Recognition of a phosphodiesterase by a helical minibinder

The target was the 2',3'-cyclic-nucleotide 3'-phosphodiesterase of Phaeosphaeria nodorum, possibly a single domain of it: MPGSSLWLLPPKSHRLNSILPTLIDQTSSHFGSAHRFLPHVTITSEISPSTHSPNPQAWLDSLEISSGDKIEVMFEKLASEDVFFRKLYIKCHKTEGLKKLAVLCRREVEGFGEEREAAKWATESYNPHLSLLYHDCPSIDASGLAEIEKLAQSTGVNLNGQSDLGGWSGGRLVLVPTDKSIDQWSPIAEREL

The starting design was a minibinder of 74 residues: MTLEEAKAFVKTLTVEQILEKLEELRQKQLRLHSKYERSGDPEFKRQMELIGKGMRRLREEYEALKAAEAAAAR

Here is the predicted structure of the unmutated complex.
Amino acid sequence: MPGSSLWLLPPKSHRLNSILPTLIDQTSSHFGSAHRFLPHVTITSEISPSTHSPNPQAWLDSLEISSGDKIEVMFEKLASEDVFFRKLYIKCHKTEGLKKLAVLCRREVEGFGEEREAAKWATESYNPHLSLLYHDCPSIDASGLAEIEKLAQSTGVNLNGQSDLGGWSGGRLVLVPTDKSIDQWSPIAEREL
Amino acid sequence: MTLEEAKAFVKTLTVEQILEKLEELRQKQLRLHSKYERSGDPEFKRQMELIGKGMRRLREEYEALKAAEAAAAR
């Protein structure tokens, strides 16, 4: 991904922190991908490293995130595309709190500093999702999706967004230098929401 | 380049060349993804998907070559 990214992770105590890495590992092994990564919903990307230098944690802490709006990740369904970074993912509903967080964070990206531009991007271009597989294989057909639905069910993940394992509230906002290879994607700052 | 010409070209590549080309195409997709996210212009999404199909052809040939290597080693 160009630049650094802001990722939303489940709260530290949430069971999805142990379940989703297992689902990613099983899904990736099933389709023959060596890539592994933290389970996350990308809030925005393309943040210049100079924006958060020299103190990434102080920069992240400086973001004026409203405590009045509930931030919710709600799973909707599996999807697959003929795109390496969207090969197989859990599509998430664009909930109001998630959209507002995306607008605020997008304003840190060059060219989106005005709220109108960031809001337009969030409405028209932002599609929240949690990736399960990065691969150059063909898009996953209905049979393959059904297999992964069974894997998710066996781990307890609720892909239709219901119950505690169908998403999460709040979470951890992390800053990741994603202009590196996937195996080097690691948070350099973290903030609880 | 036509579809048949692309298929023939892929068959001329070694495993190493295929992996190198896959990395190049992944990088191209990343740049197109950034352009799509910035503008919302569906042409960039179309181009990302075309690159995805090219990557699929390379992956298929890679798997064929690896299968042939395994059979020959037996």

The site consisted mostly of loops. The target's V83, F84 and F85 offered a hydrophobic patch, supplemented by M1 and P2, while its E46, D82 and D136 supplied negative charge. Helix 2 of the binder lay against the patch and paired R38 with target E46, and helix 3 formed salt bridges from R56 to target D82 and from R59 to target D136. All structures and binding effects described here were computed, and none was measured.

The first trial changed R to Q at position 26, in helix 2, and the variant was predicted to bind more weakly. Both side chains rested against target F84, while binder R38 lost its contact with target F112. Removing a positive charge near an acidic surface may have mattered, but the contacts gave no clear explanation. The starting design remained the parent, the best design so far and the basis for the next substitution.

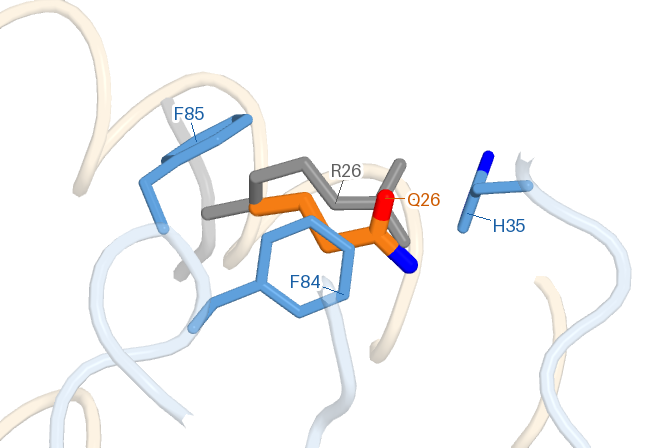
R to Q at position 26, with the old side chain in gray, the new one in orange, and target H35, F84 and F85 in blue. Each close-up shows one of several predicted models, with close polar atoms joined by dashes; the discussion ignores those that don't recur across predictions.

Substituting R to H at position 38, also in helix 2, gave what was expected to be a far weaker binder. The arginine had formed a salt bridge with target E46, hydrogen-bonded to the backbone of target E110 and lain against target F112. Histidine is shorter and usually uncharged, so it probably could not sustain this network. The variant could not be placed reliably on the target, leaving its contacts unknown.

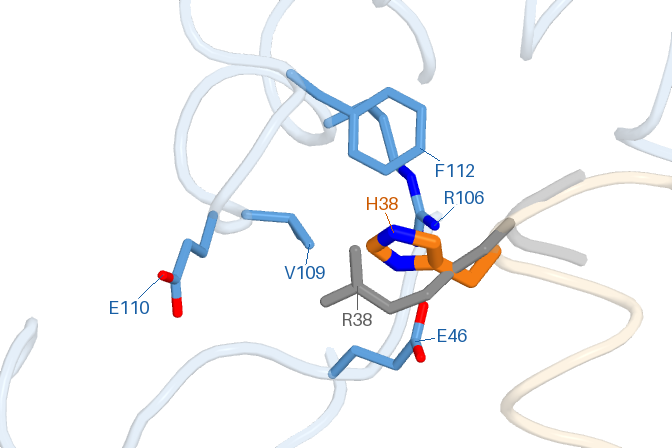
R to H at position 38, with target E46, R106, E110 and F112.

The next trial combined R to H at position 26, L to M at position 30 and G to S at position 52, and weaker binding was predicted. The binder shifted: residue 26 moved from target F84 to F85 and I182, and residue 30 kept target F85 but exchanged M1 for T178 and D179. In helix 3, S52 gained a hydrogen bond to the backbone of target F84, while binder Q29 lost its own. No single substitution could be blamed.

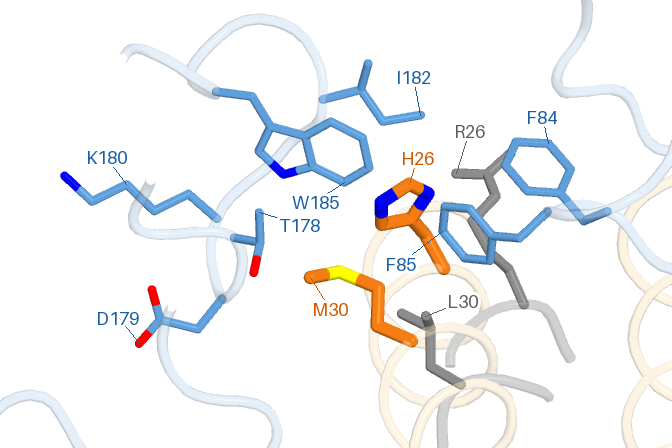
L to M at position 30 and R to H at position 26, with target F84, F85, T178, D179 and I182.

With M to Y at position 55, in helix 3, the design was predicted to bind more tightly and became the parent. Methionine had touched target F84 and D136, whereas tyrosine touched only D136. Elsewhere, binder K45 gained a salt bridge with target E81, although binder L22 and Q29 lost contacts. The benefit may have been indirect, since the tyrosine's own contacts did not account for it.

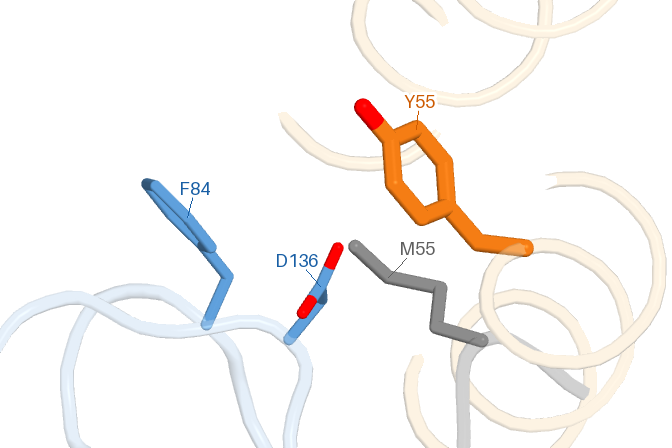
M to Y at position 55, beside target F84 and D136.

The substitution H to Y at position 33, in helix 2, was expected to make a stronger binder and was carried forward with Y55. Histidine had lain against target M1 and F85, and tyrosine kept both while also reaching V83. Its larger aromatic ring plausibly covered the hydrophobic patch more completely than the polar imidazole had.

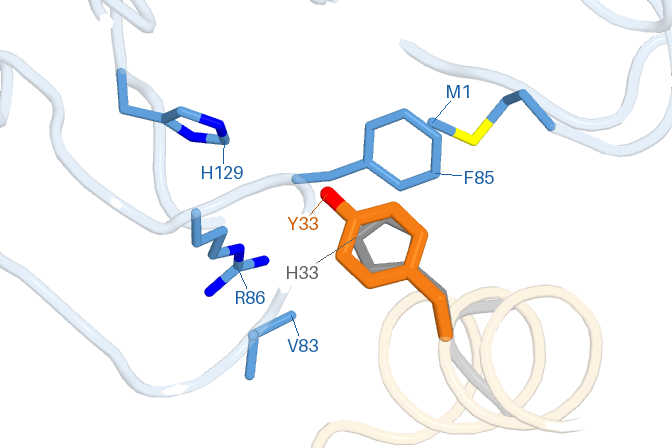
H to Y at position 33, with target M1, V83, F85 and R86.

A design carrying Y to N at position 33, S to A at position 34 and E to K at position 49 was predicted to bind far more weakly. N33 only grazed target M1, giving up the ring's packing. A34 still touched target P2 and E46 but had no hydroxyl to hydrogen-bond with E46. In helix 3, K49 lay against target D82, as the glutamate had. The missing ring was a likely cause, though this trial did not isolate it.

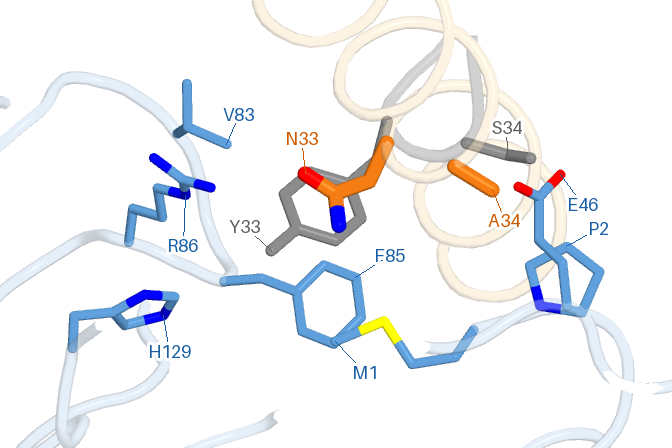
Y to N at position 33 and S to A at position 34, with target M1, P2, E46, V83 and F85.

Changing E to L at position 37, in helix 2, left predicted binding about the same, and the parent was retained. A salt bridge with target R86 gave way to nonpolar contact with target P2, while the backbone hydrogen bond to target W121 persisted. Either the bridge contributed little or the new packing compensated for it.

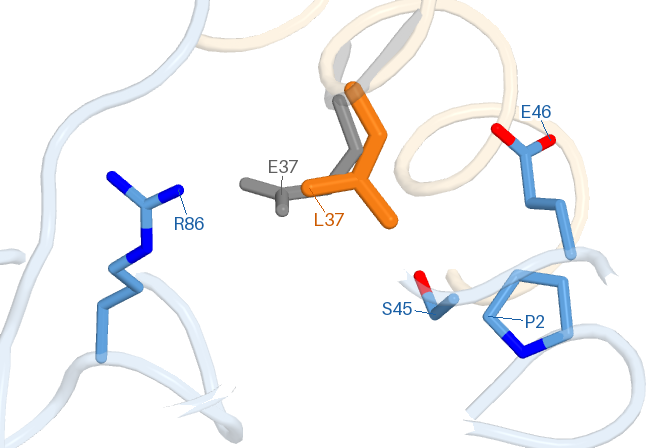
E to L at position 37, with target P2, S45, E46 and R86.

Made alone, Y to N at position 33 was expected to yield a much weaker binder. Where tyrosine had covered target M1, V83 and F85, the small polar amide made only glancing contact with V83. This substitution was therefore enough for a large predicted loss without any change at positions 34 and 49, supporting the inference that the patch favored a broad ring here.

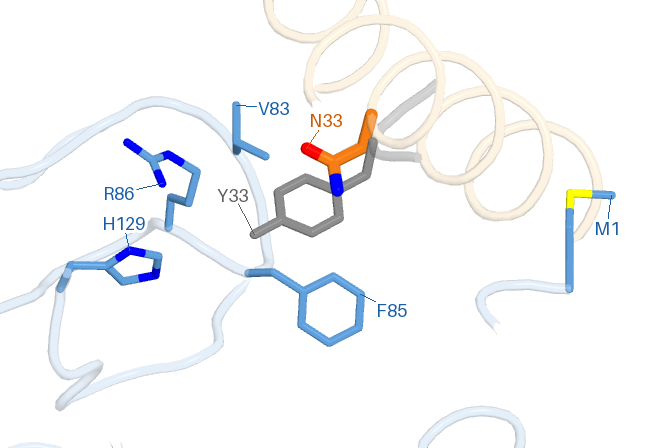
Y to N at position 33, with target M1, V83, F85 and R86.

After R to S at position 26, the design was predicted to bind more weakly. In this parent, the arginine both leaned on target F84 and formed a salt bridge with target D136. Serine made no lasting contact with the target, presumably because it was too short to reach either partner.

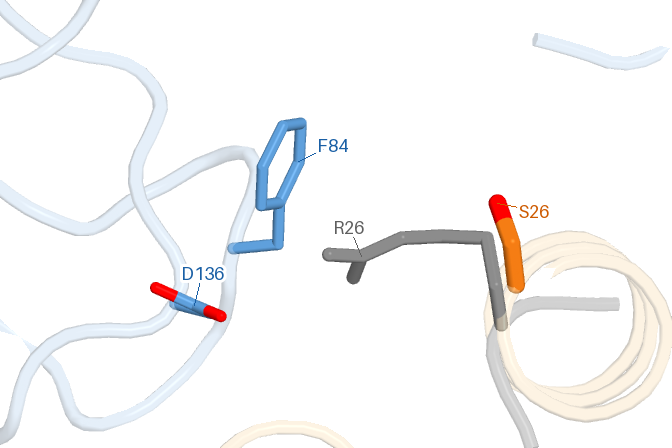
R to S at position 26, beside target F84 and D136.

Another trial joined L to F at position 30, M to F at position 48 and E to N at position 49, producing what was expected to be a weaker binder. F30 touched target M1 and F84 as well as F85, F48 in helix 3 kept the contact with target V83, and N49 nearly lost touch with target D82. The binder shifted, breaking the salt bridge from R26 to target D136 and the hydrogen bond from S34 to target E46. Added aromatic bulk may have displaced useful polar contacts, but the individual effects were not separated.

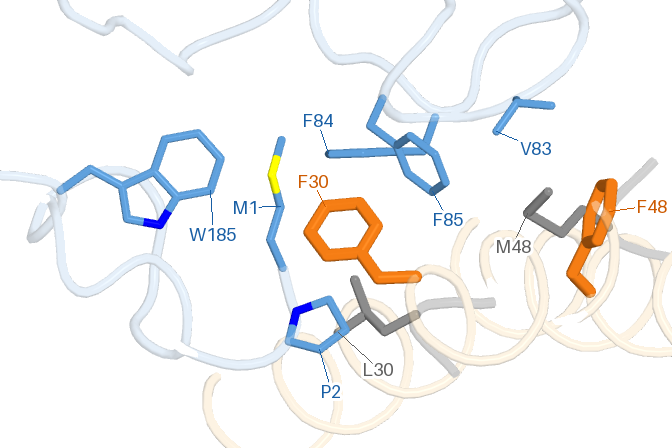
L to F at position 30 and M to F at position 48, with target M1, V83, F84 and F85.

Together, L to F at position 25, R to Q at position 26 and E to L at position 37 were predicted to weaken binding. Position 25, in helix 2, had no stable target contact with either side chain. Q26 touched target F84 and I182 without bridging to D136, and L37 lacked the bridge to target R86. Binder Y33 also slipped off target V83. Since L37 alone had been tolerated, the loss of R26 was a plausible contributor.

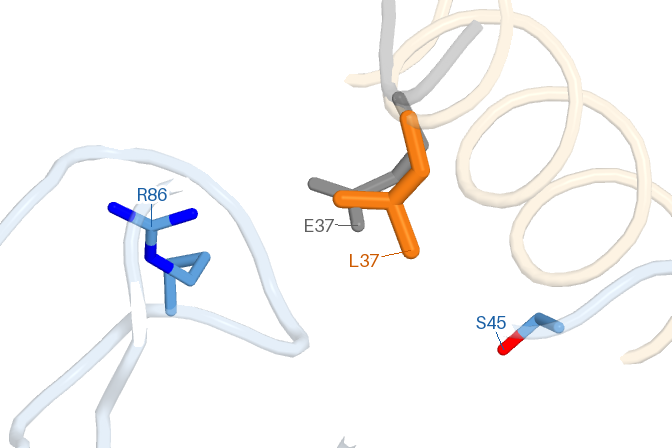
E to L at position 37, beside target S45 and R86.

The variant with E to Q at position 37 was expected to bind about as well as the parent and was not kept. Glutamine replaced the salt bridge to target R86 with a hydrogen bond to target S45 and preserved the backbone bond to target W121. Along with the leucine result, this suggested that the position did not need a negative charge.

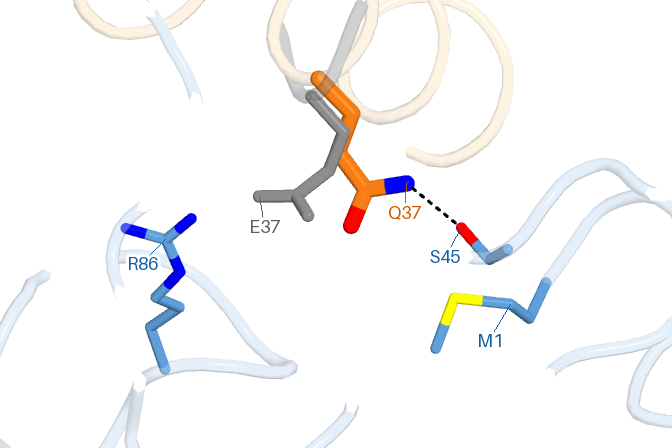
E to Q at position 37, with target M1, S45 and R86.

Combining R to A at position 26, Y to K at position 33 and Y to L at position 55 gave a design predicted to bind more weakly. It adopted a different pose, with A26 against target F84 and F85 and L55 against target F84. K33 touched target V83 and formed a salt bridge with E81, but no longer reached target M1 or F85. The new charge pair apparently did not offset what was lost, although the rearrangement obscured each substitution's part.

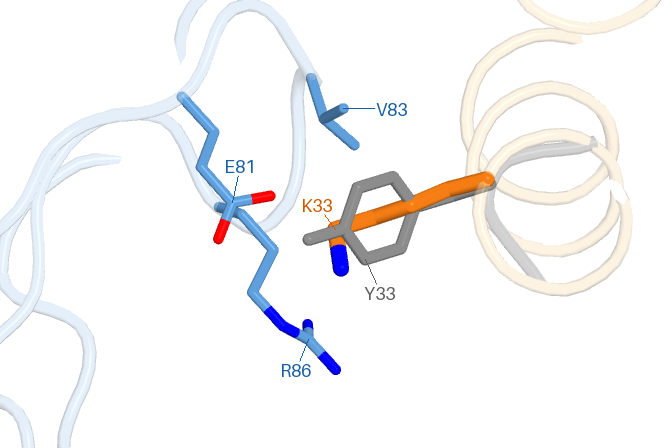
Y to K at position 33, with target E81, V83 and R86 and the old binder superimposed on the new pose.

A trial of L to E at position 19, R to Q at position 26 and E to K at position 49 yielded a design predicted to bind far more tightly, and it became the parent. Position 19, in helix 2, made no persistent target contact before or after. As the binder shifted, residue 26 left target F84 and D136 for S181 and I182, hydrogen-bonding to the backbone of I182. K49 formed a salt bridge with target D82 and touched D136, replacing an acid that had sat against another acid. Binder Q29 gained packing with target F84 and F85, and L30 with target W185, while the hydrogen bonds to target W121 and E110 were lost.

The charge reversal suited this acidic surface, but no substitution could be credited alone. Both Q26 and K49 had appeared in designs predicted to be weaker, so their value probably depended on the surrounding residues and the shifted pose.

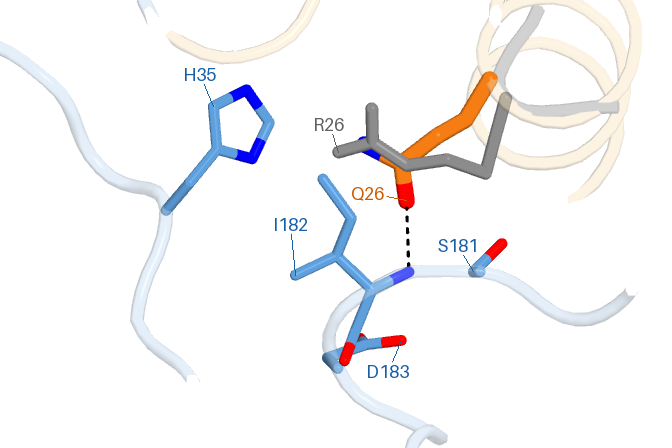
R to Q at position 26, with target H35, S181, I182 and D183 and the old binder superimposed on the new pose.

Predicted binding was essentially unchanged by K to R at position 53, in helix 3, and lysine was retained. Both residues lay against target D136, and arginine added a salt bridge to it. Binder R56 already paired with that aspartate, which may explain why another partner brought no evident gain.

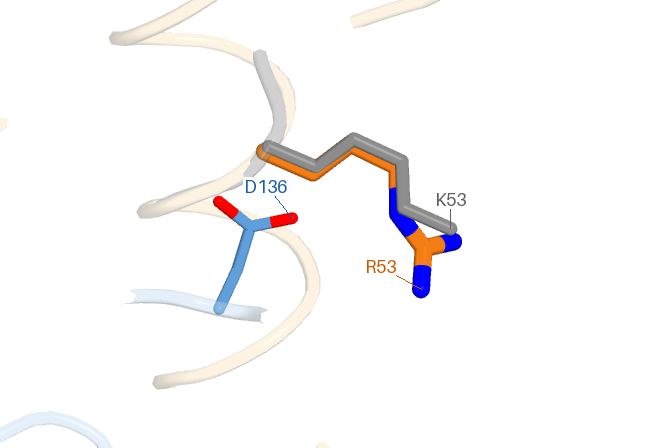
K to R at position 53, beside target D136.

With L to M at position 30, the design was expected to be neither a stronger nor a weaker binder, and leucine stayed. Both side chains contacted target M1, F85 and W185. New hydrogen bonds ran from binder Q26 to target S181 and from Q27 to the backbone of target D179, while binder Y36 lost contact with target V83. The site seemed to accept either of these similarly sized nonpolar residues.

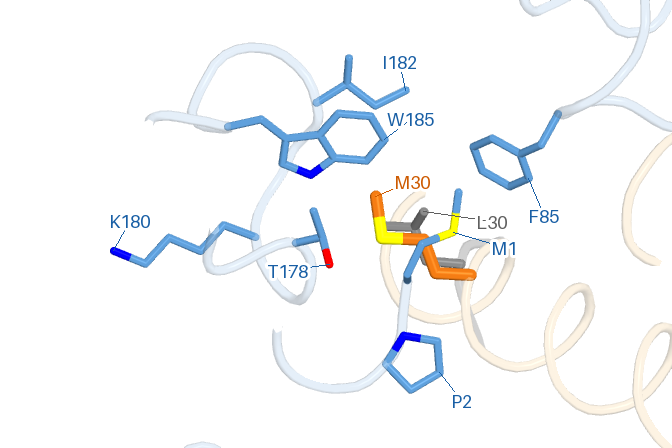
L to M at position 30, with target M1, F85, I182 and W185.

The best design overall carried L to E at position 19, R to Q at position 26, H to Y at position 33, E to K at position 49 and M to Y at position 55. It was predicted to bind far more tightly than the starting design, through a confidently modelled interface.

Its sequence was: MTLEEAKAFVKTLTVEQIEEKLEELQQKQLRLYSKYERSGDPEFKRQMKLIGKGYRRLREEYEALKAAEAAAAR

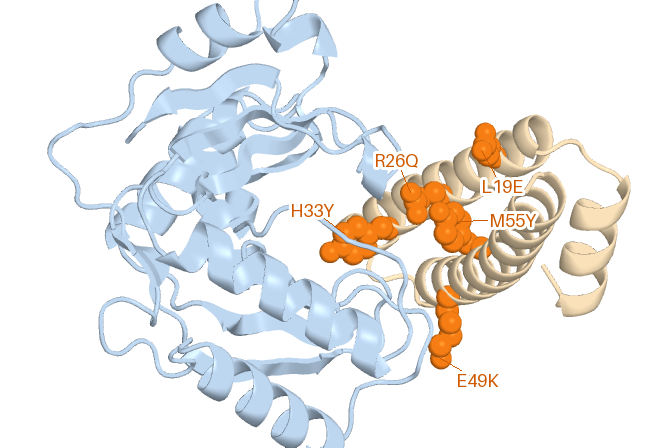
The whole final complex, with the target in pale blue, the binder in pale orange and the side chains that differ from the start as orange spheres.

For this target, the predictions favored a nonpolar center on helix 2 flanked by positive charge. The clearest preferences were for tyrosine at position 33, which covered target M1, V83 and F85 and in the final complex hydrogen-bonded to R86, and for arginine at position 38, paired with target E46. Leucine or methionine suited position 30, beside the packing of binder Q29 against target F84 and F85. On helix 3, tyrosine was preferred to methionine at position 55 and ended up against target H35, while K49 and R56 met target D82 and D136. Position 26 depended on context: arginine was favored in the earlier pose, and glutamine reaching the backbone of target I182 was favored only in company with E19 and K49.

Positions 37 and 53 tolerated the alternatives tried. The predictions argued against a small polar residue at position 33, histidine at 38 and serine at 26, and, less certainly, against adding aromatic bulk at 30 and 48 together.